Side-chain swaps in a minibinder against a MarR family regulator

The target is a MarR family DNA-binding transcriptional regulator from Bacteroidota, possibly just one domain of it.

Target sequence: MESFLDQSAGYLINMTALLLKREMTGALSRNKINVTPEQWAILNRLSENSGLSQKEVAKRTFKDNANITRILDKLEKKGMVKRQMDANDRRVWKIHITKEGKRVRDQIEPLAKEILQKATHGIDPKDVQTFNAAAKKMLQNLGQ

Starting binder: SEERKREIERMMEEVFEQIEALAREALRLFNRIGEAEPGSEEARRLEARFAKTVSEFYDKVDEYDELVDEYAEQ

Predicted starting complex, target first:
């Protein structure tokens, strides 16, 4: 039998993720923003690092190739990203955020920051850093 | 079309209300699990209901996300 602490951590993560998803979906709905939270996450990564390959985007967002391809196709249809052949390797496609994608990402960013601040209210930033490090390690352990 | 857009907006509102209700139910179950003796029959029943509620929540989020994309195509 797994210990109480192991089960408790799993339920805490599960419930927190559910509530964060609800908050983000609600914020996008109230502001009539026509992208999904997963689409915004991709736009955010592309805004941070221009010209990522599809493989690099998938890795940074913890998505498999089929899932990331589906999301990128929808964003490209919305005019928010473009695929561009790498000048140095014609077999590699680089993903660039468009002006419209950047506009939408910037529109959502303060909403996402407000949600995170609400969720972490009263938590020492050092403890947030420790939590993030542990969560990253858990992702590595479960993805291997 | 504008009529299709309004129809999709109505569906999005209905699905979002279901998302909210499922989140509240998941939270109620989560709190009851925390009060139950770990490993007990009660805890196992609550955990099963919680897992089902969480699954339903994400199914509804997927429905909502499909409507968002459909709306954007109008």
């Amino acid at each position: 039998m797994e210990s109480f602490l192991d089960q408790s951590a799993g339920y805490l993560i599960n419930m927190t993720a559910l509530l964060l998803k609800r908050e983000m979906t609600g914020a996008l709905s109230r502001n009539k923003i026509n992208v999904t939270p997963e689409q915004w996450a991709i736009l955010n990564r592309l805004s941070e690092n221009s010209g990522l390959s599809q493989k690099e985007v998938a890795k940074r967002t913890f998505k498999d190739n089929a899932n990331i391809t589906r999301i990128l196709d929808k964003l490209e249809k919305k005019g928010m990203v473009k695929r561009q052949m790498d000048a140095n390797d014609r077999r590699v496609w680089k993903i660039h955020i468009t002006k419209e994608g950047k506009r939408v990402r910037d529109q959502i960013e303060p909403l996402a920051k407000e949600i995170l601040q609400k969720a972490t209210h009263g938590i020492d930033p050092k403890d947030v850093q420790t939590f993030n490090a542990a969560a990253k390690k858990m992702l590595q352990n479960l993805g291997q | 079309s504008e009529e299709r857009k309004r129809e999709i907006e109505r569906m999005m509102e209905e699905v979002f209300e279901q998302i909210e209700a499922l989140a509240r139910e998941a939270l109620r179950l989560f709190n009851r699990i925390g009060e139950a003796e770990p490993g007990s029959e009660e805890a196992r029943r609550l955990e099963a209901r919680f897992a089902k509620t969480v699954s339903e929540f994400y199914d509804k989020v997927d429905e909502y996300d499909e409507l968002v994309d459909e709306y954007a195509e109008q």

All structures and binding outcomes here come from computational prediction, and none has been measured in an experiment.

The first variant is E47W, made on the starting design, which serves as the template (the best design so far). Glu47, in the binder's second helix, lies against the target's Tyr11. Predicted affinity falls. Trp47 still touches Tyr11 but finds no additional partner, so the larger ring apparently offers nothing to make up for the lost glutamate.

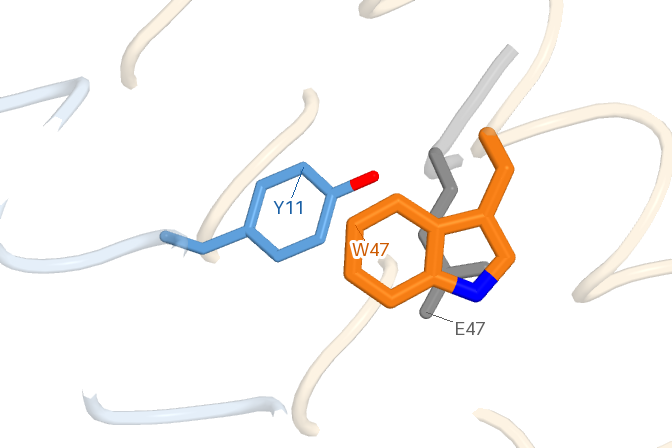
E47W beside target Tyr11, with the old side chain in gray, the new one in orange and target residues in blue. Only one of the repeated predictions is pictured each time, with dashes for its possible hydrogen bonds; a bond that most other predictions lack is treated as absent in the text.

One turn along the same helix, F50W replaces a phenylalanine that contacts the target's Tyr11 and Met15. This variant ranks far worse. The model cannot place it reliably on the target, so there are no new contacts to inspect. Plausibly the space fits a single ring and cannot take the bulkier indole.

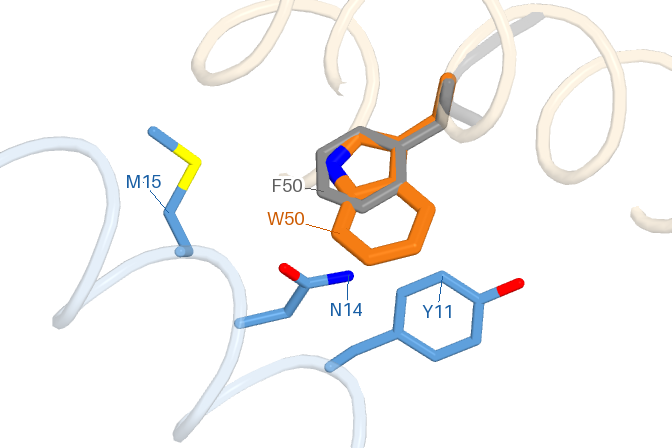
F50W laid onto the template's pose, with target Tyr11, Asn14 and Met15.

F57L changes a second-helix residue that rests on the target's Leu18, Lys21 and Arg22. Predicted affinity falls sharply, and no trustworthy binding mode emerges. Lysine and arginine have long hydrocarbon stems that can lie against a flat ring. Leucine is hydrophobic too, but probably covers too little of that surface.

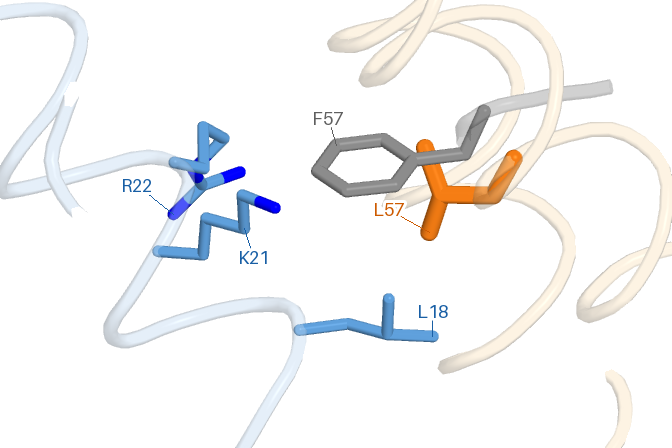
F57L with target Leu18, Lys21 and Arg22.

F57E puts a negative charge in place of the same ring, next to the target's Leu18, Lys21 and Arg22. It underperforms badly in silico. Its placement is again uncertain. Despite the two basic neighbors, this spot seems to need nonpolar coverage more than a complementary charge.

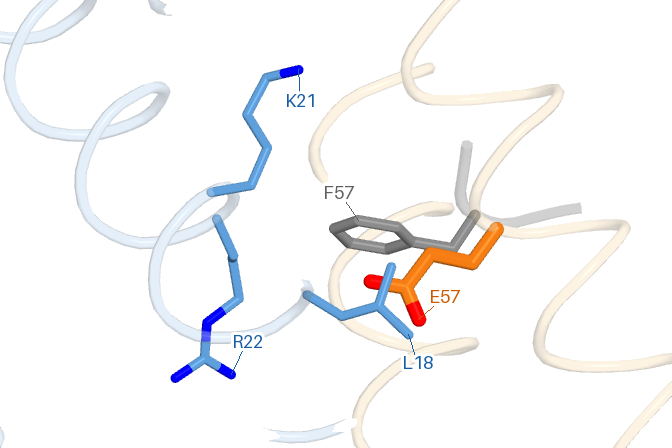
F57E with target Leu18, Lys21 and Arg22.

Farther along the second helix, Tyr64 leans on the target's Thr25 and hydrogen bonds to its Ser29. With Y64T, the design is far inferior by the score. No dependable complex is predicted. Threonine keeps a hydroxyl but is likely too short to reach Ser29, and its beta-branching is a poor match for a helix.

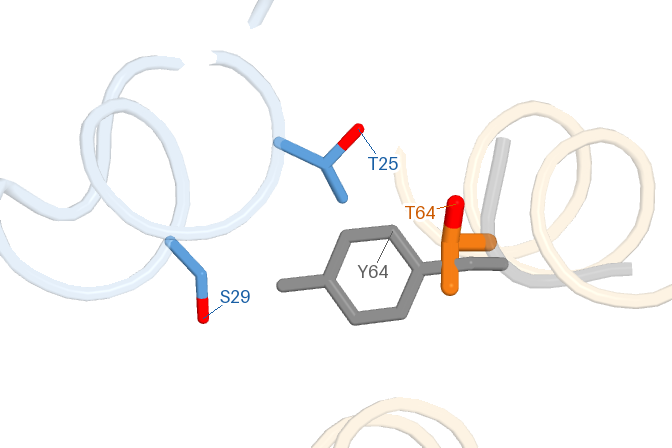
Y64T with target Thr25 and Ser29.

The next variant is F30M+E73R. Phe30, in the binder's first helix, sits on the target's Tyr11, Leu12 and Met15, while Glu73, near the binder's C-terminus, forms a salt bridge with target Lys77. The pair ranks much worse. The model leaves the binding mode unresolved. Losing the ring and placing a positive charge beside a lysine could each hurt, and this variant cannot separate them.

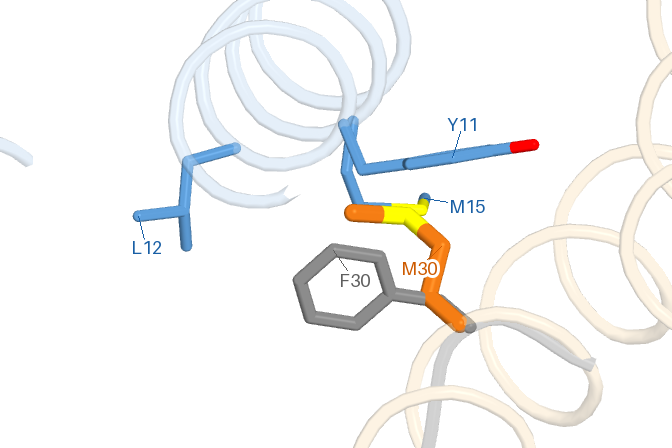
F30M laid onto the template's pose, with target Tyr11, Leu12 and Met15.

D69E+E73R combines that charge reversal near target Lys77 with a longer acid at position 69. The binder's Asp69 hydrogen bonds to the target's Gln39 and makes salt bridges with its Lys74 and Lys78. Predicted affinity drops steeply, with no reliable docking. An extra methylene might push the carboxylate out of this network, or Arg73 might be repelled by the lysines, but neither swap can be blamed individually.

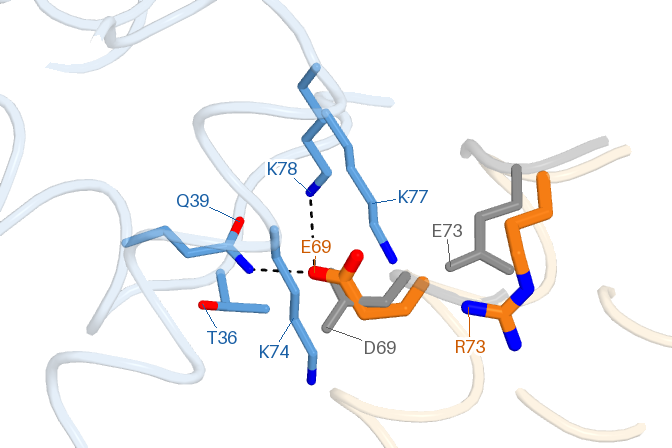
D69E+E73R with target Thr36, Gln39, Lys74, Lys77 and Lys78.

A72V enlarges a binder residue that only grazes the target's Asn34 and Lys78. The variant is inferior by the score. Val72 contacts the target loop at Asn34, Val35 and Thr36, but the binder now sits in a different pose. The added bulk may gain those contacts at the cost of a better overall fit.

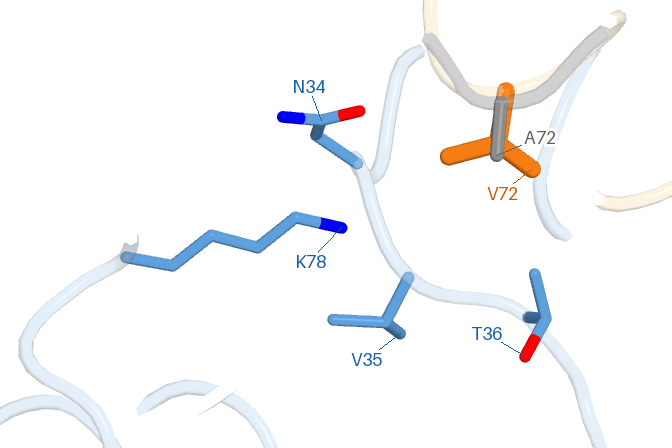
A72V with the template laid onto the new pose, showing target Asn34, Val35, Thr36 and Lys78.

In E20D+E73A, the residues replaced are first-helix Glu20, which rests against target Arg22, and Glu73, the partner of target Lys77. Predicted affinity rises, and both swaps enter the template. Asp20 forms a salt bridge with Arg22, while Ala73 has no persistent target contact. The shorter acid may position its charge better, although the credit belongs to the pair. The Lys77 salt bridge is evidently dispensable in this combination.

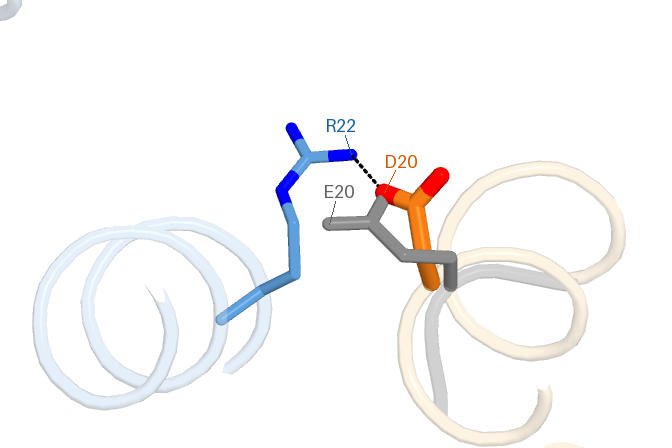
E20D with target Arg22.

I19T alters a first-helix isoleucine that just brushes the target's Arg22 and Thr25. It ranks worse than the new template. Thr19 keeps no stable contact with the target, though the binder's Tyr58 gains a hydrogen bond to the backbone of target Leu18. The contacts explain little here; isoleucine may help pack the binder's own helices.

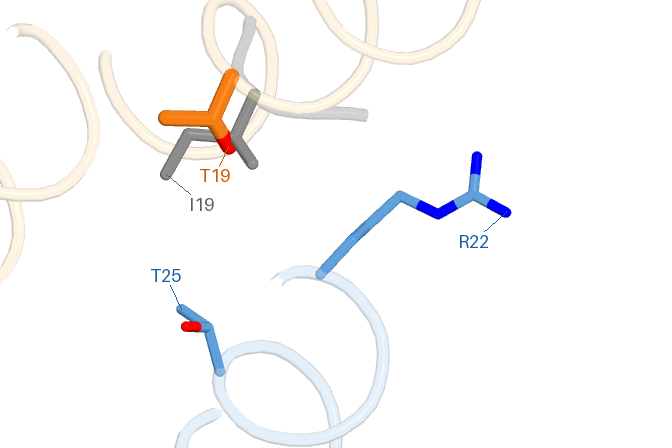
I19T with target Arg22 and Thr25.

Next comes F30M alone, replacing the ring that covers the target's Tyr11, Leu12 and Met15. The loss in predicted affinity is large. The model finds no convincing placement, so this swap is damaging even without E73R. A flexible methionine presumably cannot reproduce phenylalanine's broad, rigid surface.

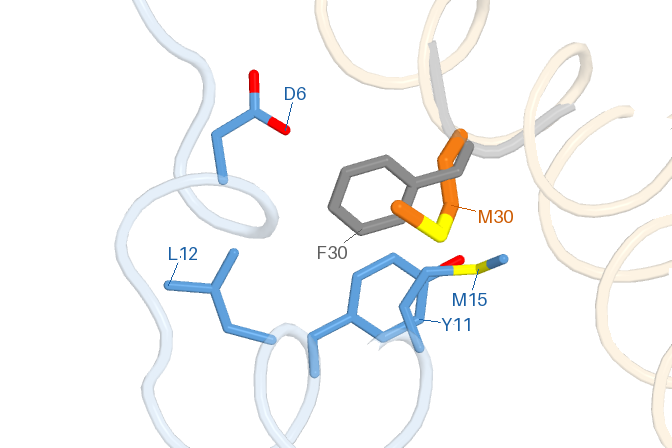
F30M laid onto the template's pose, with target Asp6, Tyr11, Leu12 and Met15.

F30Y+V68I adds a hydroxyl to that same ring and enlarges the binder's Val68, which lies on the target loop at Asn34, Val35 and Thr36. The combination underperforms by a wide margin in silico. Tyr30 hydrogen bonds to target Asp6 and keeps Tyr11 and Met15, but loses Leu12. Ile68 touches the same residues as valine did. The hydroxyl may draw the ring out of position, though crowding by isoleucine could also be responsible.

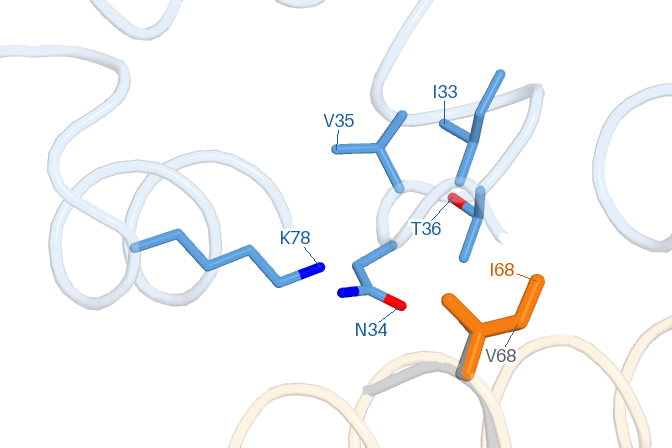
V68I with target Ile33, Asn34, Val35, Thr36 and Lys78.

F30L tries a branched aliphatic side chain where phenylalanine meets the target's Tyr11, Leu12 and Met15. It ranks far below the template. Leu30 retains Tyr11 and Met15 but misses Leu12. The binder's Leu27 and Phe50 also lose target Met15, and its Ala72 loses target Lys78. This suggests that Phe30 fills the patch in a way that helps seat the rest of the binder.

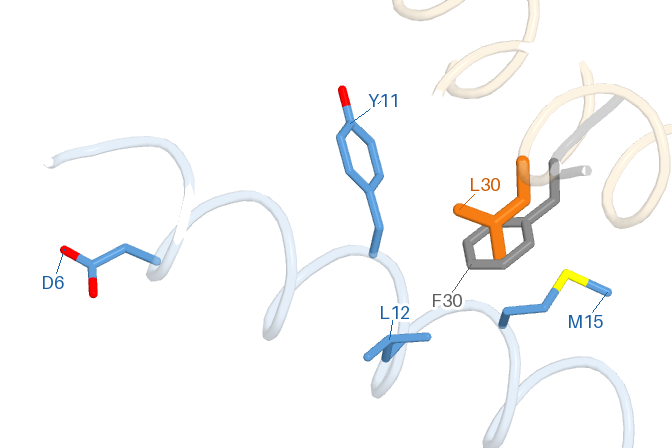
F30L with target Asp6, Tyr11, Leu12 and Met15.

With F57H, an imidazole replaces the phenyl ring on the target's Leu18, Lys21 and Arg22. The result is greatly inferior by the score, and its bound position is unreliable. Histidine is aromatic, but smaller and more polar. Taken with leucine and glutamate, it suggests that this site needs both size and a nonpolar face.

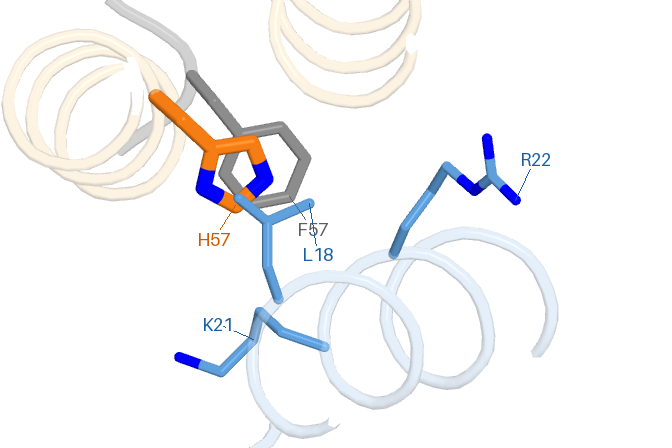
F57H with target Leu18, Lys21 and Arg22.

F16Y adds a hydroxyl to a first-helix ring that lies over the target's Thr25 and Gly26. The variant outperforms the template in silico and replaces it. Tyr16 keeps both contacts and also reaches target Arg22. The ring can still use the flat surface that glycine leaves open, and the extra reach probably accounts for the gain.

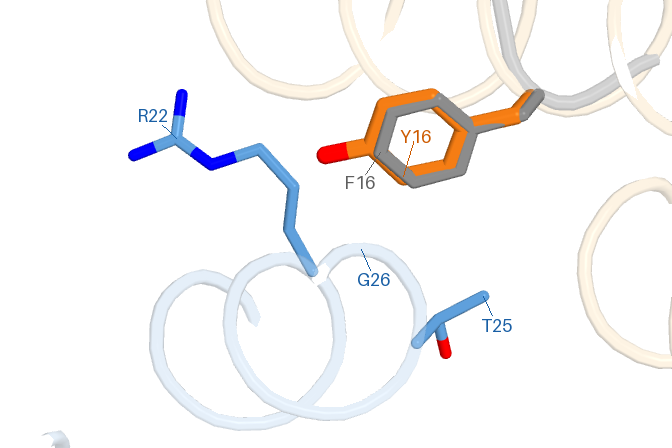
F16Y with target Arg22, Thr25 and Gly26.

Y64H changes the binder tyrosine that touches target Thr25 and hydrogen bonds to target Ser29. Predicted affinity rises, so this swap is carried forward. His64 preserves both interactions and also packs against Ser29. Elsewhere, the binder's Glu9 and Tyr71 pick up target Lys32, while Tyr71 leaves target Asn34 and the binder's Tyr58 leaves target Leu18. A compact polar ring may let this end settle more closely while retaining the reach that threonine lacks.

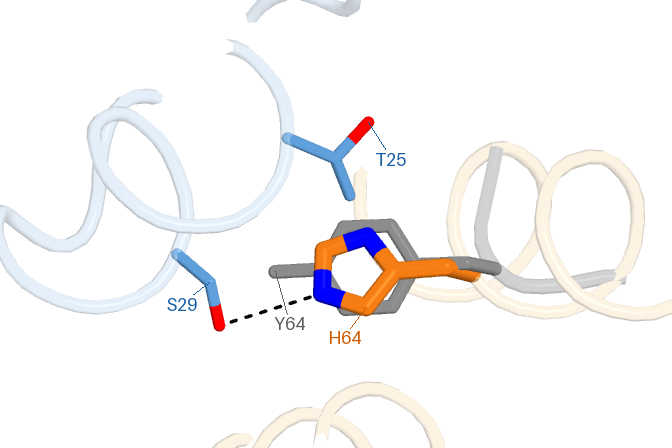
Y64H with target Thr25 and Ser29.

M11E swaps a first-helix methionine that has no lasting contact with the target. Predicted affinity is essentially unchanged, and the template stays as it is. Glu11 makes no lasting contact either, as expected for a position away from the interface.

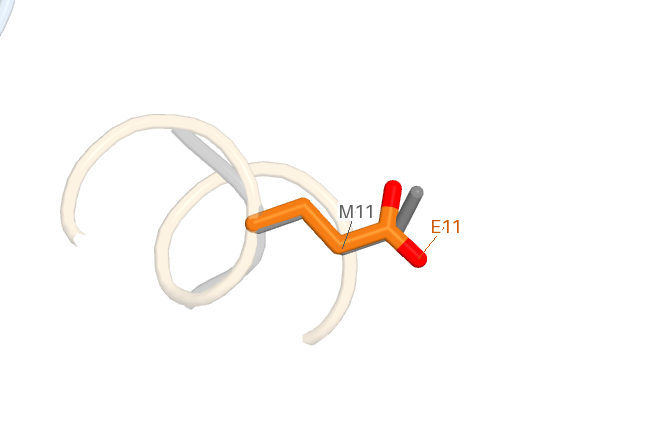
M11E, with no target residue close enough to be drawn.

The best design overall carries F16Y+E20D+Y64H+E73A. It ranks far better than the starting binder, and its interface is predicted with confidence. In this complex, the binder's Tyr16 also hydrogen bonds to the backbone of target Arg22.

Final binder: SEERKREIERMMEEVYEQIDALAREALRLFNRIGEAEPGSEEARRLEARFAKTVSEFYDKVDEHDELVDEYAAQ

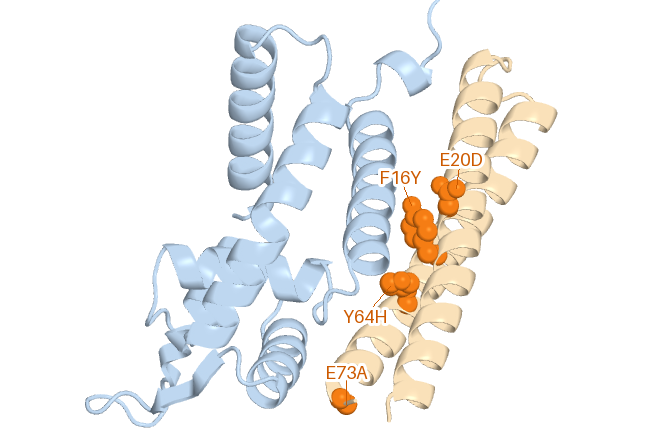
The final complex, with the target in pale blue, the binder in pale orange and side chains that differ from the start as orange spheres.

The predictions favor a binder that covers the target's hydrophobic surface with phenylalanines: Phe30 on Tyr11, Leu12 and Met15, Phe50 on Met15, and Phe57 on Leu18 and the stems of Lys21 and Arg22. Around the target's Arg22, Thr25, Gly26 and Ser29, they favor more polar side chains, with tyrosine at binder position 16, a hydrogen-bonding ring at 64 (histidine over tyrosine), and aspartate at 20, tested only together with Ala73. The best design also keeps Val68 on the target's Asn34 to Thr36 loop and Asp69 against its Gln39, Lys74 and Lys78, though neither is varied alone.

The predictions argue against tryptophan at binder positions 47 and 50, methionine or leucine at 30, smaller or more polar residues at 57, threonine at 19 or 64, and valine at 72. Arginine at 73 and the F30Y+V68I pair also merit caution, although the evidence for them comes only from combined swaps.